Walking a two-helix minibinder across a fasciclin domain, one trial at a time

The target here is a fasciclin domain-containing protein from Pseudomonadota, and the sequence below may be only one domain of it. Every structure and every outcome in this write-up was computed, not measured, so all talk of binding is prediction.

Target sequence: MIGGQAMLPDRDILENMTSSPMHSTLVAALKDSGVAAALKANGQFTIFAPTNAAMASGTQNKSTLARRMSYLIVPGKYDSQALLRLINEAGGDARLRTAEGGTLVARMNGPTNIVVMDEKGNTADIAIYDVRDKNGIIHVVDRALEPSGAARQVAAN

Starting binder, 66 residues: LTDEEFRRFLEMQEEYRRQFQEAFRRALAGGSAADAEEVEEQRLQFRDFSEKVREFLEARRAEAAR

Predicted starting complex, target first:
Amino acid sequence: MIGGQAMLPDRDILENMTSSPMHSTLVAALKDSGVAAALKANGQFTIFAPTNAAMASGTQNKSTLARRMSYLIVPGKYDSQALLRLINEAGGDARLRTAEGGTLVARMNGPTNIVVMDEKGNTADIAIYDVRDKNGIIHVVDRALEPSGAARQVAAN
Amino acid sequence: LTDEEFRRFLEMQEEYRRQFQEAFRRALAGGSAADAEEVEEQRLQFRDFSEKVREFLEARRAEAAR
Repeated sequence: MIGGQAMLPDRDILENMTSSPMHSTLVAALKDSGVAAALKANGQFTIFAPTNAAMASGTQNKSTLARRMSYLIVPGKYDSQALLRLINEAGGDARLRTAEGGTLVARMNGPTNIVVMDEKGNTADIAIYDVRDKNGIIHVVDRALEPSGAARQVAAN
Repeated sequence: LTDEEFRRFLEMQEEYRRQFQEAFRRALAGGSAADAEEVEEQRLQFRDFSEKVREFLEARRAEAAR
């Protein structure tokens, strides 16, 4: 699924997305919010990556940027086979815990189409599955995914 | 919606996903402004037919719950 030298499996998620001209908005947002650092940590991650056009139709408020960016990231390696298995095991609606702390719901929309639903009721189709990276998986989505509008309470200890 | 109409929406959903993927690959390979515009056109078409599929499935679910 690679034209030229755009995305390579021996690069991490952030490196591969930086190579994509269709994700320059997302990369800038990840860096500006400080969330890009999470993608450099040890471990495996799955990012649901809206294209530039998909980002343009979403919320533009900079005060929520870090929440919105961390909401796109699910710790763990959820390629399409794992998502299908989870959807089947859950009876149709698989719940994924994001790095922001909120939930994305994965379900089938037709026999071959997986969608993810955010907490605002938006449904994003996964247009390109399984872009493999050294530290995880990129799924390209056709719509911005956003956490609920209410600020998530930080635990006090 | 009839079963025939639903099957057509599924076919169009799959077709526009393939077209989005092709346009995206061209854009990754250093494509022109026309390639970026094609990616957006295919994104909107893919979304449109995916919404039609979703609406049909929701209607079936509501009918079955009756």

The starting design was modelled as two helices lying side by side on the target. On helix 1, the binder's Leu10 sat against target Pro111, Phe20 and Phe24 covered an apolar patch including Ile128 and Val140, and Leu28 reached Ala6 and Ser20. Gln13, Arg17 and Gln21 added hydrogen bonds to the target's backbone. On helix 2, Phe46 lay over Asp125 and Ala127, Arg43 reached Ala53, Ala54 and Asp142, Ser50 bonded to Asp125, and Val53 and Leu57 rested on Asn109. Each trial below changed the best design so far; a variant was carried forward only if it was predicted to do better.

Trial 1 combined the substitutions leucine 10 to valine, arginine 47 to lysine and leucine 57 to lysine. The predicted verdict on the trio was much reduced binding, so it was dropped. The model no longer placed the binder confidently, so the new contacts can't be read. Before the change, Leu57 on helix 2 rested on target Asn109; lysine puts a charge where an apolar side chain had been, which may have hurt.

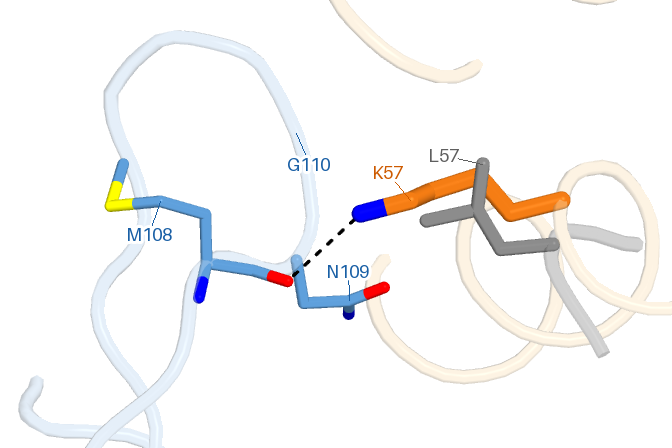
Leucine 57 to lysine near target Met108, Asn109 and Gly110, with the old side chain in gray, the new one in orange and the target's residues in blue. Each close-up shows one of several predicted models, with close polar atoms joined by dashes; the text goes by what most predictions agree on, which may be fewer bonds.

Trial 2 paired glutamine 13 to glutamate with leucine 28 to histidine. Benchmarked against the best design so far, this variant was predicted to rank far lower for binding, and the earlier design stayed in place. Again there was no trustworthy placement. Gln13 had bonded to the backbone of target Asn109, and Leu28 had sat against Ala6 and Ser20. Histidine is more polar than leucine, a plausible drawback at that apolar contact.

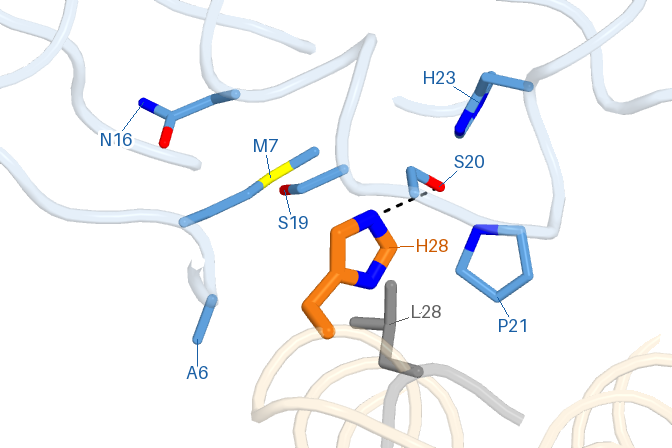
Leucine 28 to histidine, with target residues Ala6, Met7, Asn16, Ser19, Ser20, Pro21 and His23.

Trial 3 changed glutamine 21 to arginine, phenylalanine 24 to isoleucine and glutamate 40 to glutamine. Scored as a set, they came out strongly detrimental to predicted binding and were not kept. The model lost confidence in the pose. Phe24 had been touching target Met22, His23, Ile128 and Val140, and isoleucine offers no aromatic ring to cover that group, which may be part of the problem.

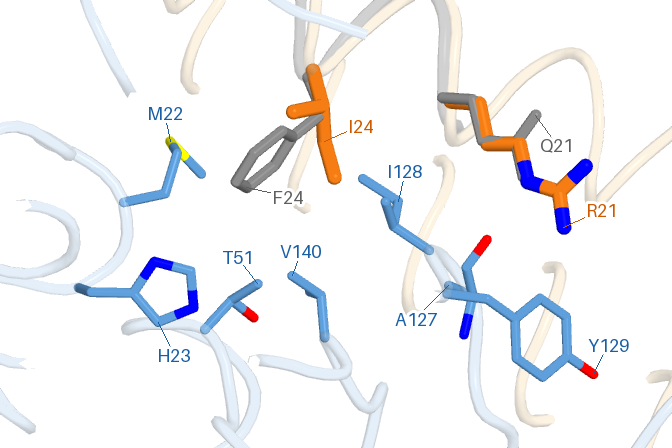
Phenylalanine 24 to isoleucine and glutamine 21 to arginine, laid onto the earlier design's pose, with target Met22, His23, Thr51, Ala127, Ile128, Tyr129 and Val140.

Trial 4 made two substitutions on helix 1, phenylalanine 20 to leucine and alanine 27 to valine. The predicted verdict on the pair was reduced binding, and the best design so far was unchanged. The variant had no reliable pose. Phe20 had covered target Ala127, Ile128 and Val140, while Ala27 sat against Met22. Leucine is still apolar but lacks the ring, so lost aromatic surface is one possible reason.

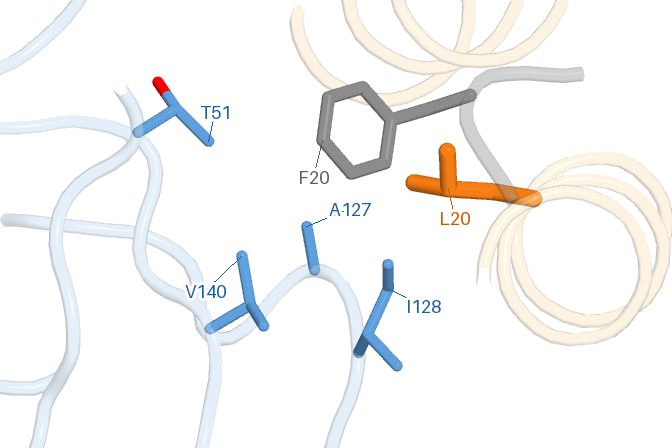
Phenylalanine 20 to leucine, with target residues Thr51, Ala127, Ile128 and Val140.

Trial 5 tested leucine 10 to glutamine with leucine 28 to alanine. Benchmarked against the best design so far, the double variant was predicted to rank far lower, so neither substitution was retained. The interface could not be modelled with confidence. Both leucines had made apolar contacts, Leu10 with target Pro111 and Leu28 with Ala6 and Ser20. One replacement is polar and the other small, so less greasy surface is a fair inference.

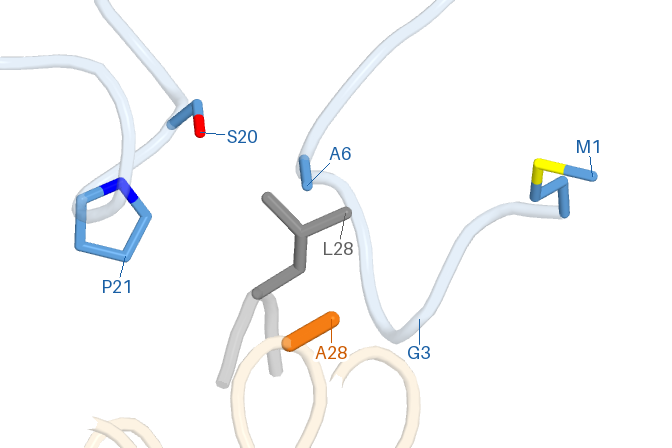
Leucine 28 to alanine, laid onto the earlier design's pose, with target Met1, Gly3, Ala6, Ser20 and Pro21.

Trial 6 changed leucine 1 to proline and glutamine 13 to glycine. Scored together, they were predicted to be strongly detrimental, and the design reverted. No dependable pose came back. Leu1, in the loop before helix 1, had no steady contact with the target, whereas Gln13 bonded to the backbone of Asn109 and rested on Asn113. Glycine has no side chain to do either, a likely handicap.

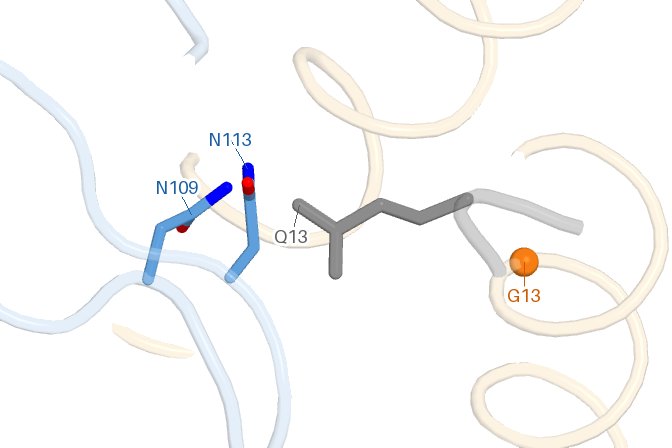
Glutamine 13 to glycine, with target residues Asn109 and Asn113.

Trial 7 brought together alanine 29 to serine, phenylalanine 46 to valine and serine 50 to tyrosine. The predicted verdict on this trio was much reduced binding, so it went no further. The placement was too uncertain to read. Phe46 had lain over target Asp125 and Ala127, and Ser50 had bonded to Asp125 through its side chain. Tyrosine is far larger than serine and may not have fitted so close to the target.

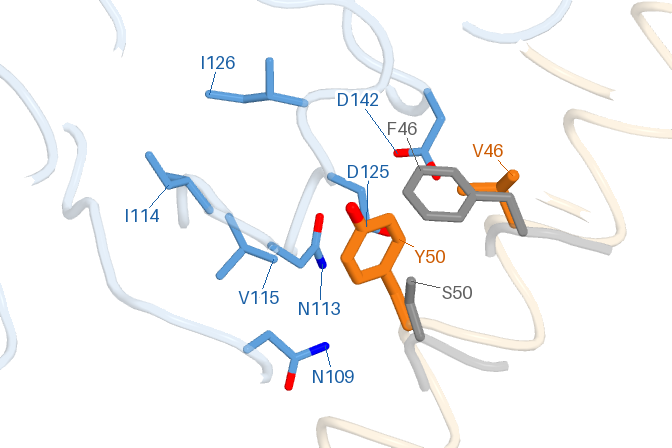
Serine 50 to tyrosine and phenylalanine 46 to valine, laid onto the earlier design's pose, with target Asn109, Asn113, Ile114, Val115, Asp125, Ile126 and Asp142.

Trial 8 joined leucine 28 to threonine with arginine 54 to serine. Benchmarked against the best design so far, this variant was predicted to rank far lower, and it was set aside. The pose was not dependable. Arg54 had lain against target Thr123, with its backbone bonding to Asn109. Serine is much shorter than arginine, so it probably could not replace the Thr123 contact.

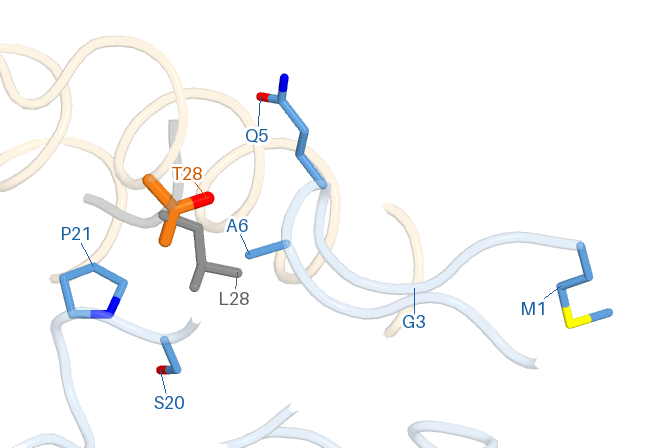
Leucine 28 to threonine, with target residues Met1, Gly3, Gln5, Ala6, Ser20 and Pro21.

Trial 9 tried alanine 29 to phenylalanine alongside leucine 57 to histidine. Scored as a pair, they were predicted to be strongly detrimental, so the previous design remained the reference. The model settled on no clear arrangement. Ala29 had made only a marginal contact with target Gly3, while Leu57 rested on Asn109. Swapping apolar leucine for more polar histidine may have weakened that second contact.

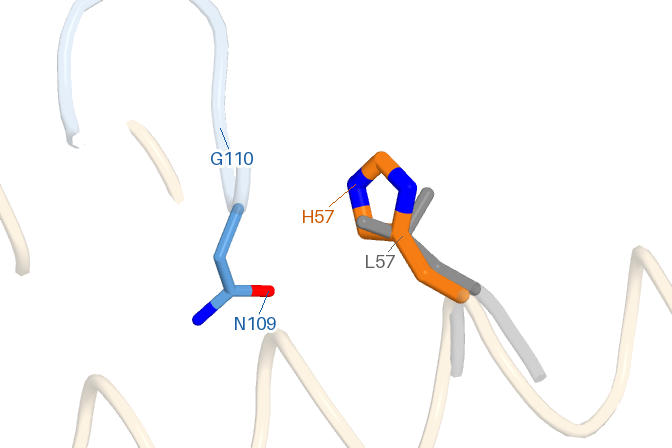
Leucine 57 to histidine, with target residues Asn109 and Gly110.

Trial 10 changed phenylalanine 46 to tyrosine and leucine 57 to valine, both on helix 2. The predicted verdict on the two was much reduced binding, and they were discarded. Confidence in the pose was lost here too. Tyrosine keeps the ring that had covered target Asp125 and Ala127 but adds a polar hydroxyl, while valine is smaller than the leucine that had touched Asn109. Either could matter, and the trial can't separate them.

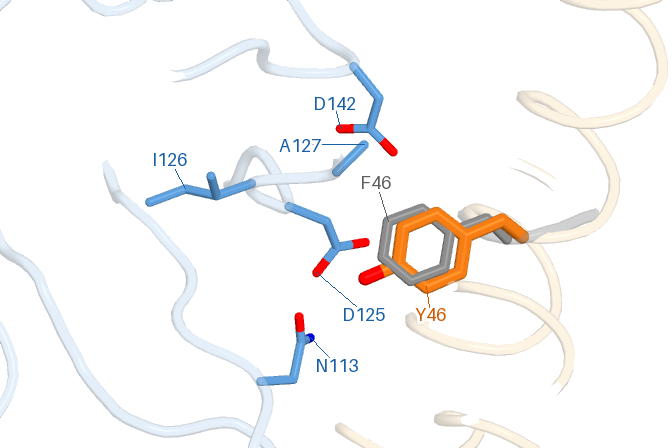
Phenylalanine 46 to tyrosine, with target residues Asn113, Asp125, Ile126, Ala127 and Asp142.

Trial 11 combined leucine 28 to glycine with serine 50 to alanine. Benchmarked against the best design so far, the variant was predicted to rank far lower, and it was not adopted. It had no credible pose. Glycine strips away the side chain that had met target Ala6 and Ser20, and alanine lacks the hydroxyl that had bonded to Asp125. Losing contacts at both ends of the interface is the simplest reading.

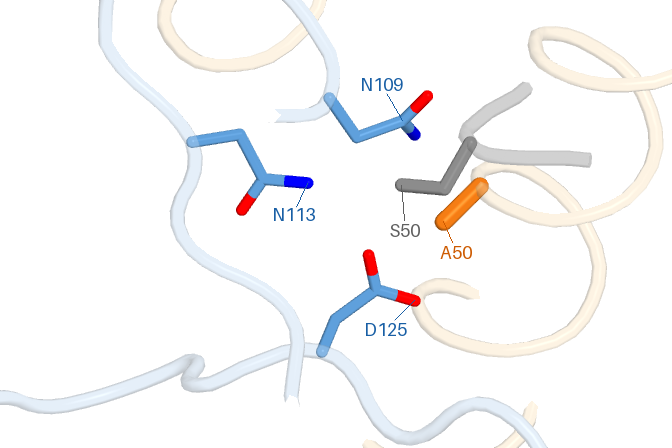
Serine 50 to alanine, laid onto the earlier design's pose, with target Asn109, Asn113 and Asp125.

Trial 12 changed glutamine 21 to isoleucine and arginine 25 to tyrosine. Scored together, they were predicted to be beneficial, and this variant became the best design so far. Gln21 had bonded to the backbone of target Ala127 and touched Ile128; Ile21 gave up the bond but kept the Ile128 contact. Tyr25 traded a slight touch on Gly3 for light contact with Ile128 and Val131. Gln13 also lost its bond to Asn109's backbone, and Arg47 moved against Asp142. More apolar surface facing Ile128 may explain the gain.

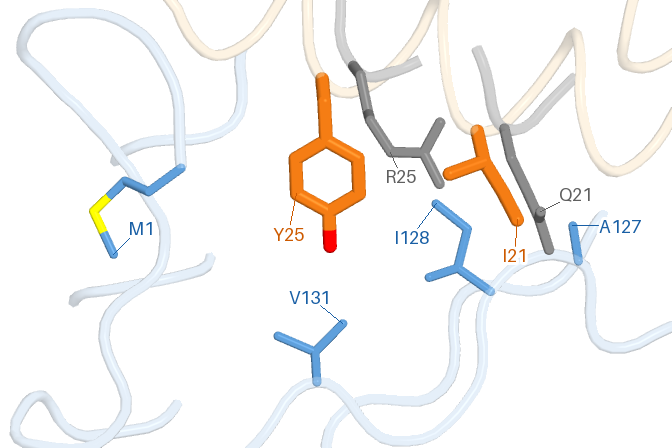
Glutamine 21 to isoleucine and arginine 25 to tyrosine, with target residues Met1, Ala127, Ile128 and Val131.

Trial 13, built on that new design, made leucine 10 phenylalanine, leucine 28 valine and glutamate 40 lysine. The predicted verdict on the three was much reduced binding, so none was carried forward. The pose became unreliable. Leu10 had touched target Pro111, Leu28 had touched Ala6 and Ser20, and Glu40 had rested on Ala53. Valine is apolar but shorter than leucine, so it may not have filled the space at 28.

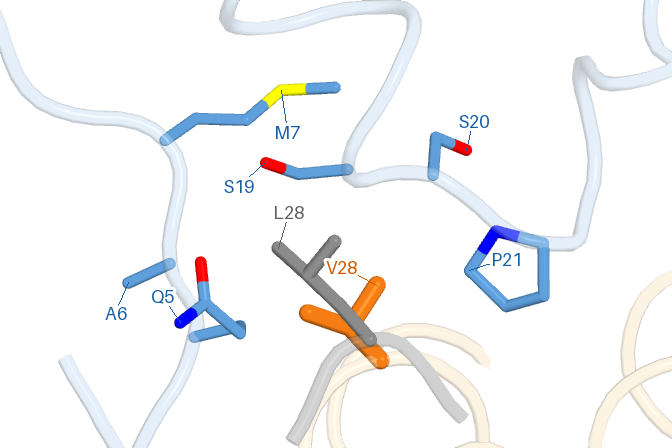
Leucine 28 to valine, laid onto the earlier design's pose, with target Gln5, Ala6, Met7, Ser19, Ser20 and Pro21.

Trial 14 paired glutamate 40 to aspartate with phenylalanine 56 to tryptophan. Benchmarked against the best design so far, this variant was predicted to rank higher for binding, and it took over as the reference. Asp40 kept the contact with target Ala53 and the same negative charge. Residue 56 had no steady contact with the target before or after. The contacts therefore don't explain the gain.

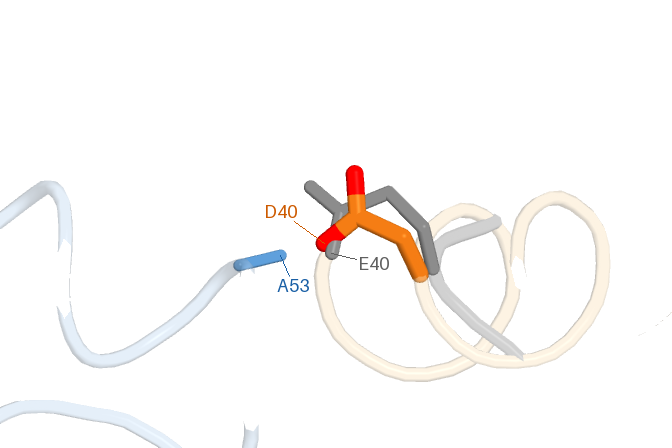
Glutamate 40 to aspartate, with target residue Ala53.

Trial 15 changed phenylalanine 9 to leucine, arginine 43 to isoleucine and arginine 47 to lysine. Scored as a set, they were predicted to be strongly detrimental and were rejected. This time the contacts could be read. Arg43 had bonded to the backbone of target Asp142 and lain against Ala53, Ala54 and Asp142; Ile43 kept only Asp142. Lys47 lost contact with Arg143, and position 9 touched nothing steadily in either version. Isoleucine can't form arginine's side-chain hydrogen bond, a likely part of the loss.

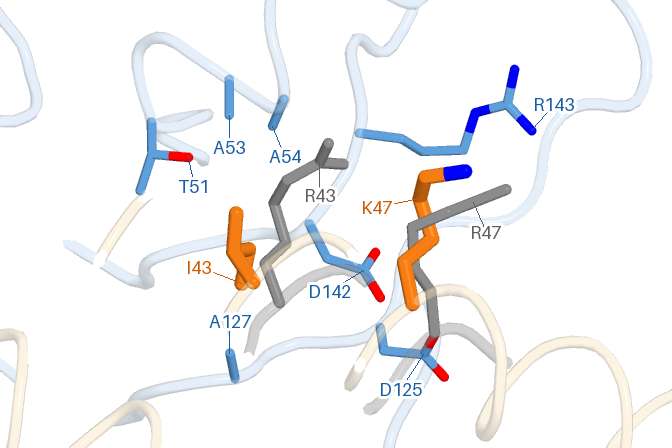
Arginine 47 to lysine and arginine 43 to isoleucine, with target residues Thr51, Ala53, Ala54, Asp125, Ala127, Asp142 and Arg143.

Trial 16 introduced phenylalanine 6 to tyrosine, leucine 28 to isoleucine and alanine 36 to isoleucine. The predicted verdict on the trio was improved binding, and it became the best design so far. Leu28 had been touching target Gln5, Ala6 and Ser20; Ile28 met Gln5, Met7, Ser20 and Met22. Ile36 gained contact with Pro21, where Ala36 had none, and Tyr6 lightly met Gly110 and Pro111. Tyr25 lost its touch on Ile128. The added apolar contact around Met7, Pro21 and Met22 is a reasonable explanation.

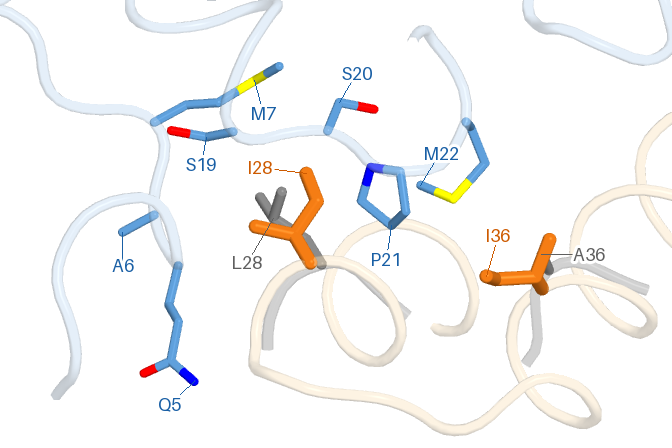
Leucine 28 to isoleucine and alanine 36 to isoleucine, with target residues Gln5, Ala6, Met7, Ser19, Ser20, Pro21 and Met22.

Trial 17 took that design and changed isoleucine 21 to lysine and arginine 47 to lysine. Benchmarked against the best design so far, the pair was predicted to rank far lower, and it was dropped. Lys21 still touched target Ile128. Arg47 had formed salt bridges with Asp125 and Asp142 and bonded to the backbone of Thr123; Lys47 kept contact with Asp142 but lost those bonds, while staying near the like-charged Arg143. Losing that polar network probably contributed.

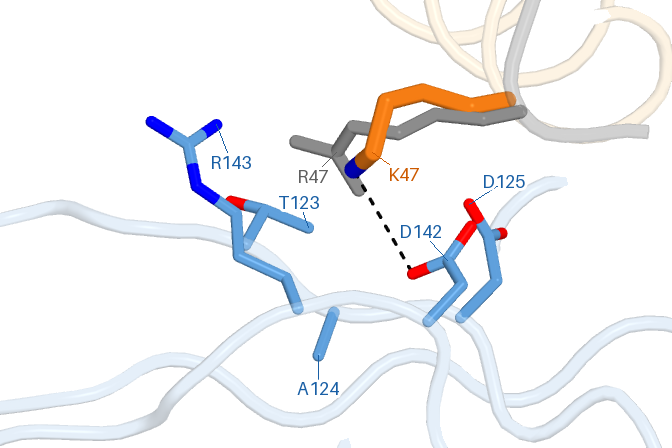
Arginine 47 to lysine, with target residues Thr123, Ala124, Asp125, Asp142 and Arg143.

The overall best is therefore the design from trial 16, predicted to bind far better than the start, with a confidently modelled interface.

Final binder: LTDEEYRRFLEMQEEYRRQFIEAFYRAIAGGSAADIEEVDEQRLQFRDFSEKVREWLEARRAEAAR

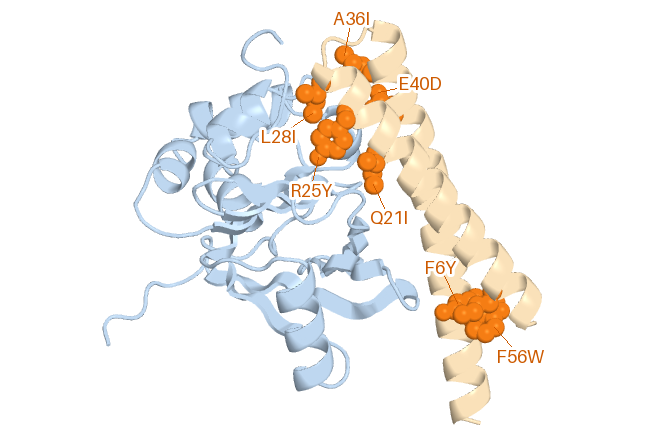
The whole final complex, with the target in pale blue, the binder in pale orange and the side chains that differ from the start as orange spheres.

So what does this target seem to want? The predictions favor a greasy face on helix 1: leucine at 10 against Pro111, phenylalanine at 20 and 24 over the Ile128 and Val140 patch, and isoleucine at 21. Arginine and lysine at 21 both appeared in variants that fared much worse. At 28, leucine or isoleucine looks suitable, while histidine, alanine, threonine, glycine and valine all sat in losing combinations. Isoleucine at 36 adds a contact with Pro21.

On helix 2, the predictions favor phenylalanine at 46, small serine at 50, leucine at 57, and arginine at 43 and 47, where the target offers Asp125, Asp142 and backbone to bond with. Lysine at 47 never appeared in a winning variant. A short acidic residue at 40 is compatible with the best design, though its own effect is unclear. What to avoid, on this evidence, is charge facing Ile128, polar or shrunken side chains at the apolar contacts, and bulk at 50. Every trial changed at least two residues, so these are well-supported suspicions about combinations, not proven effects of single residues.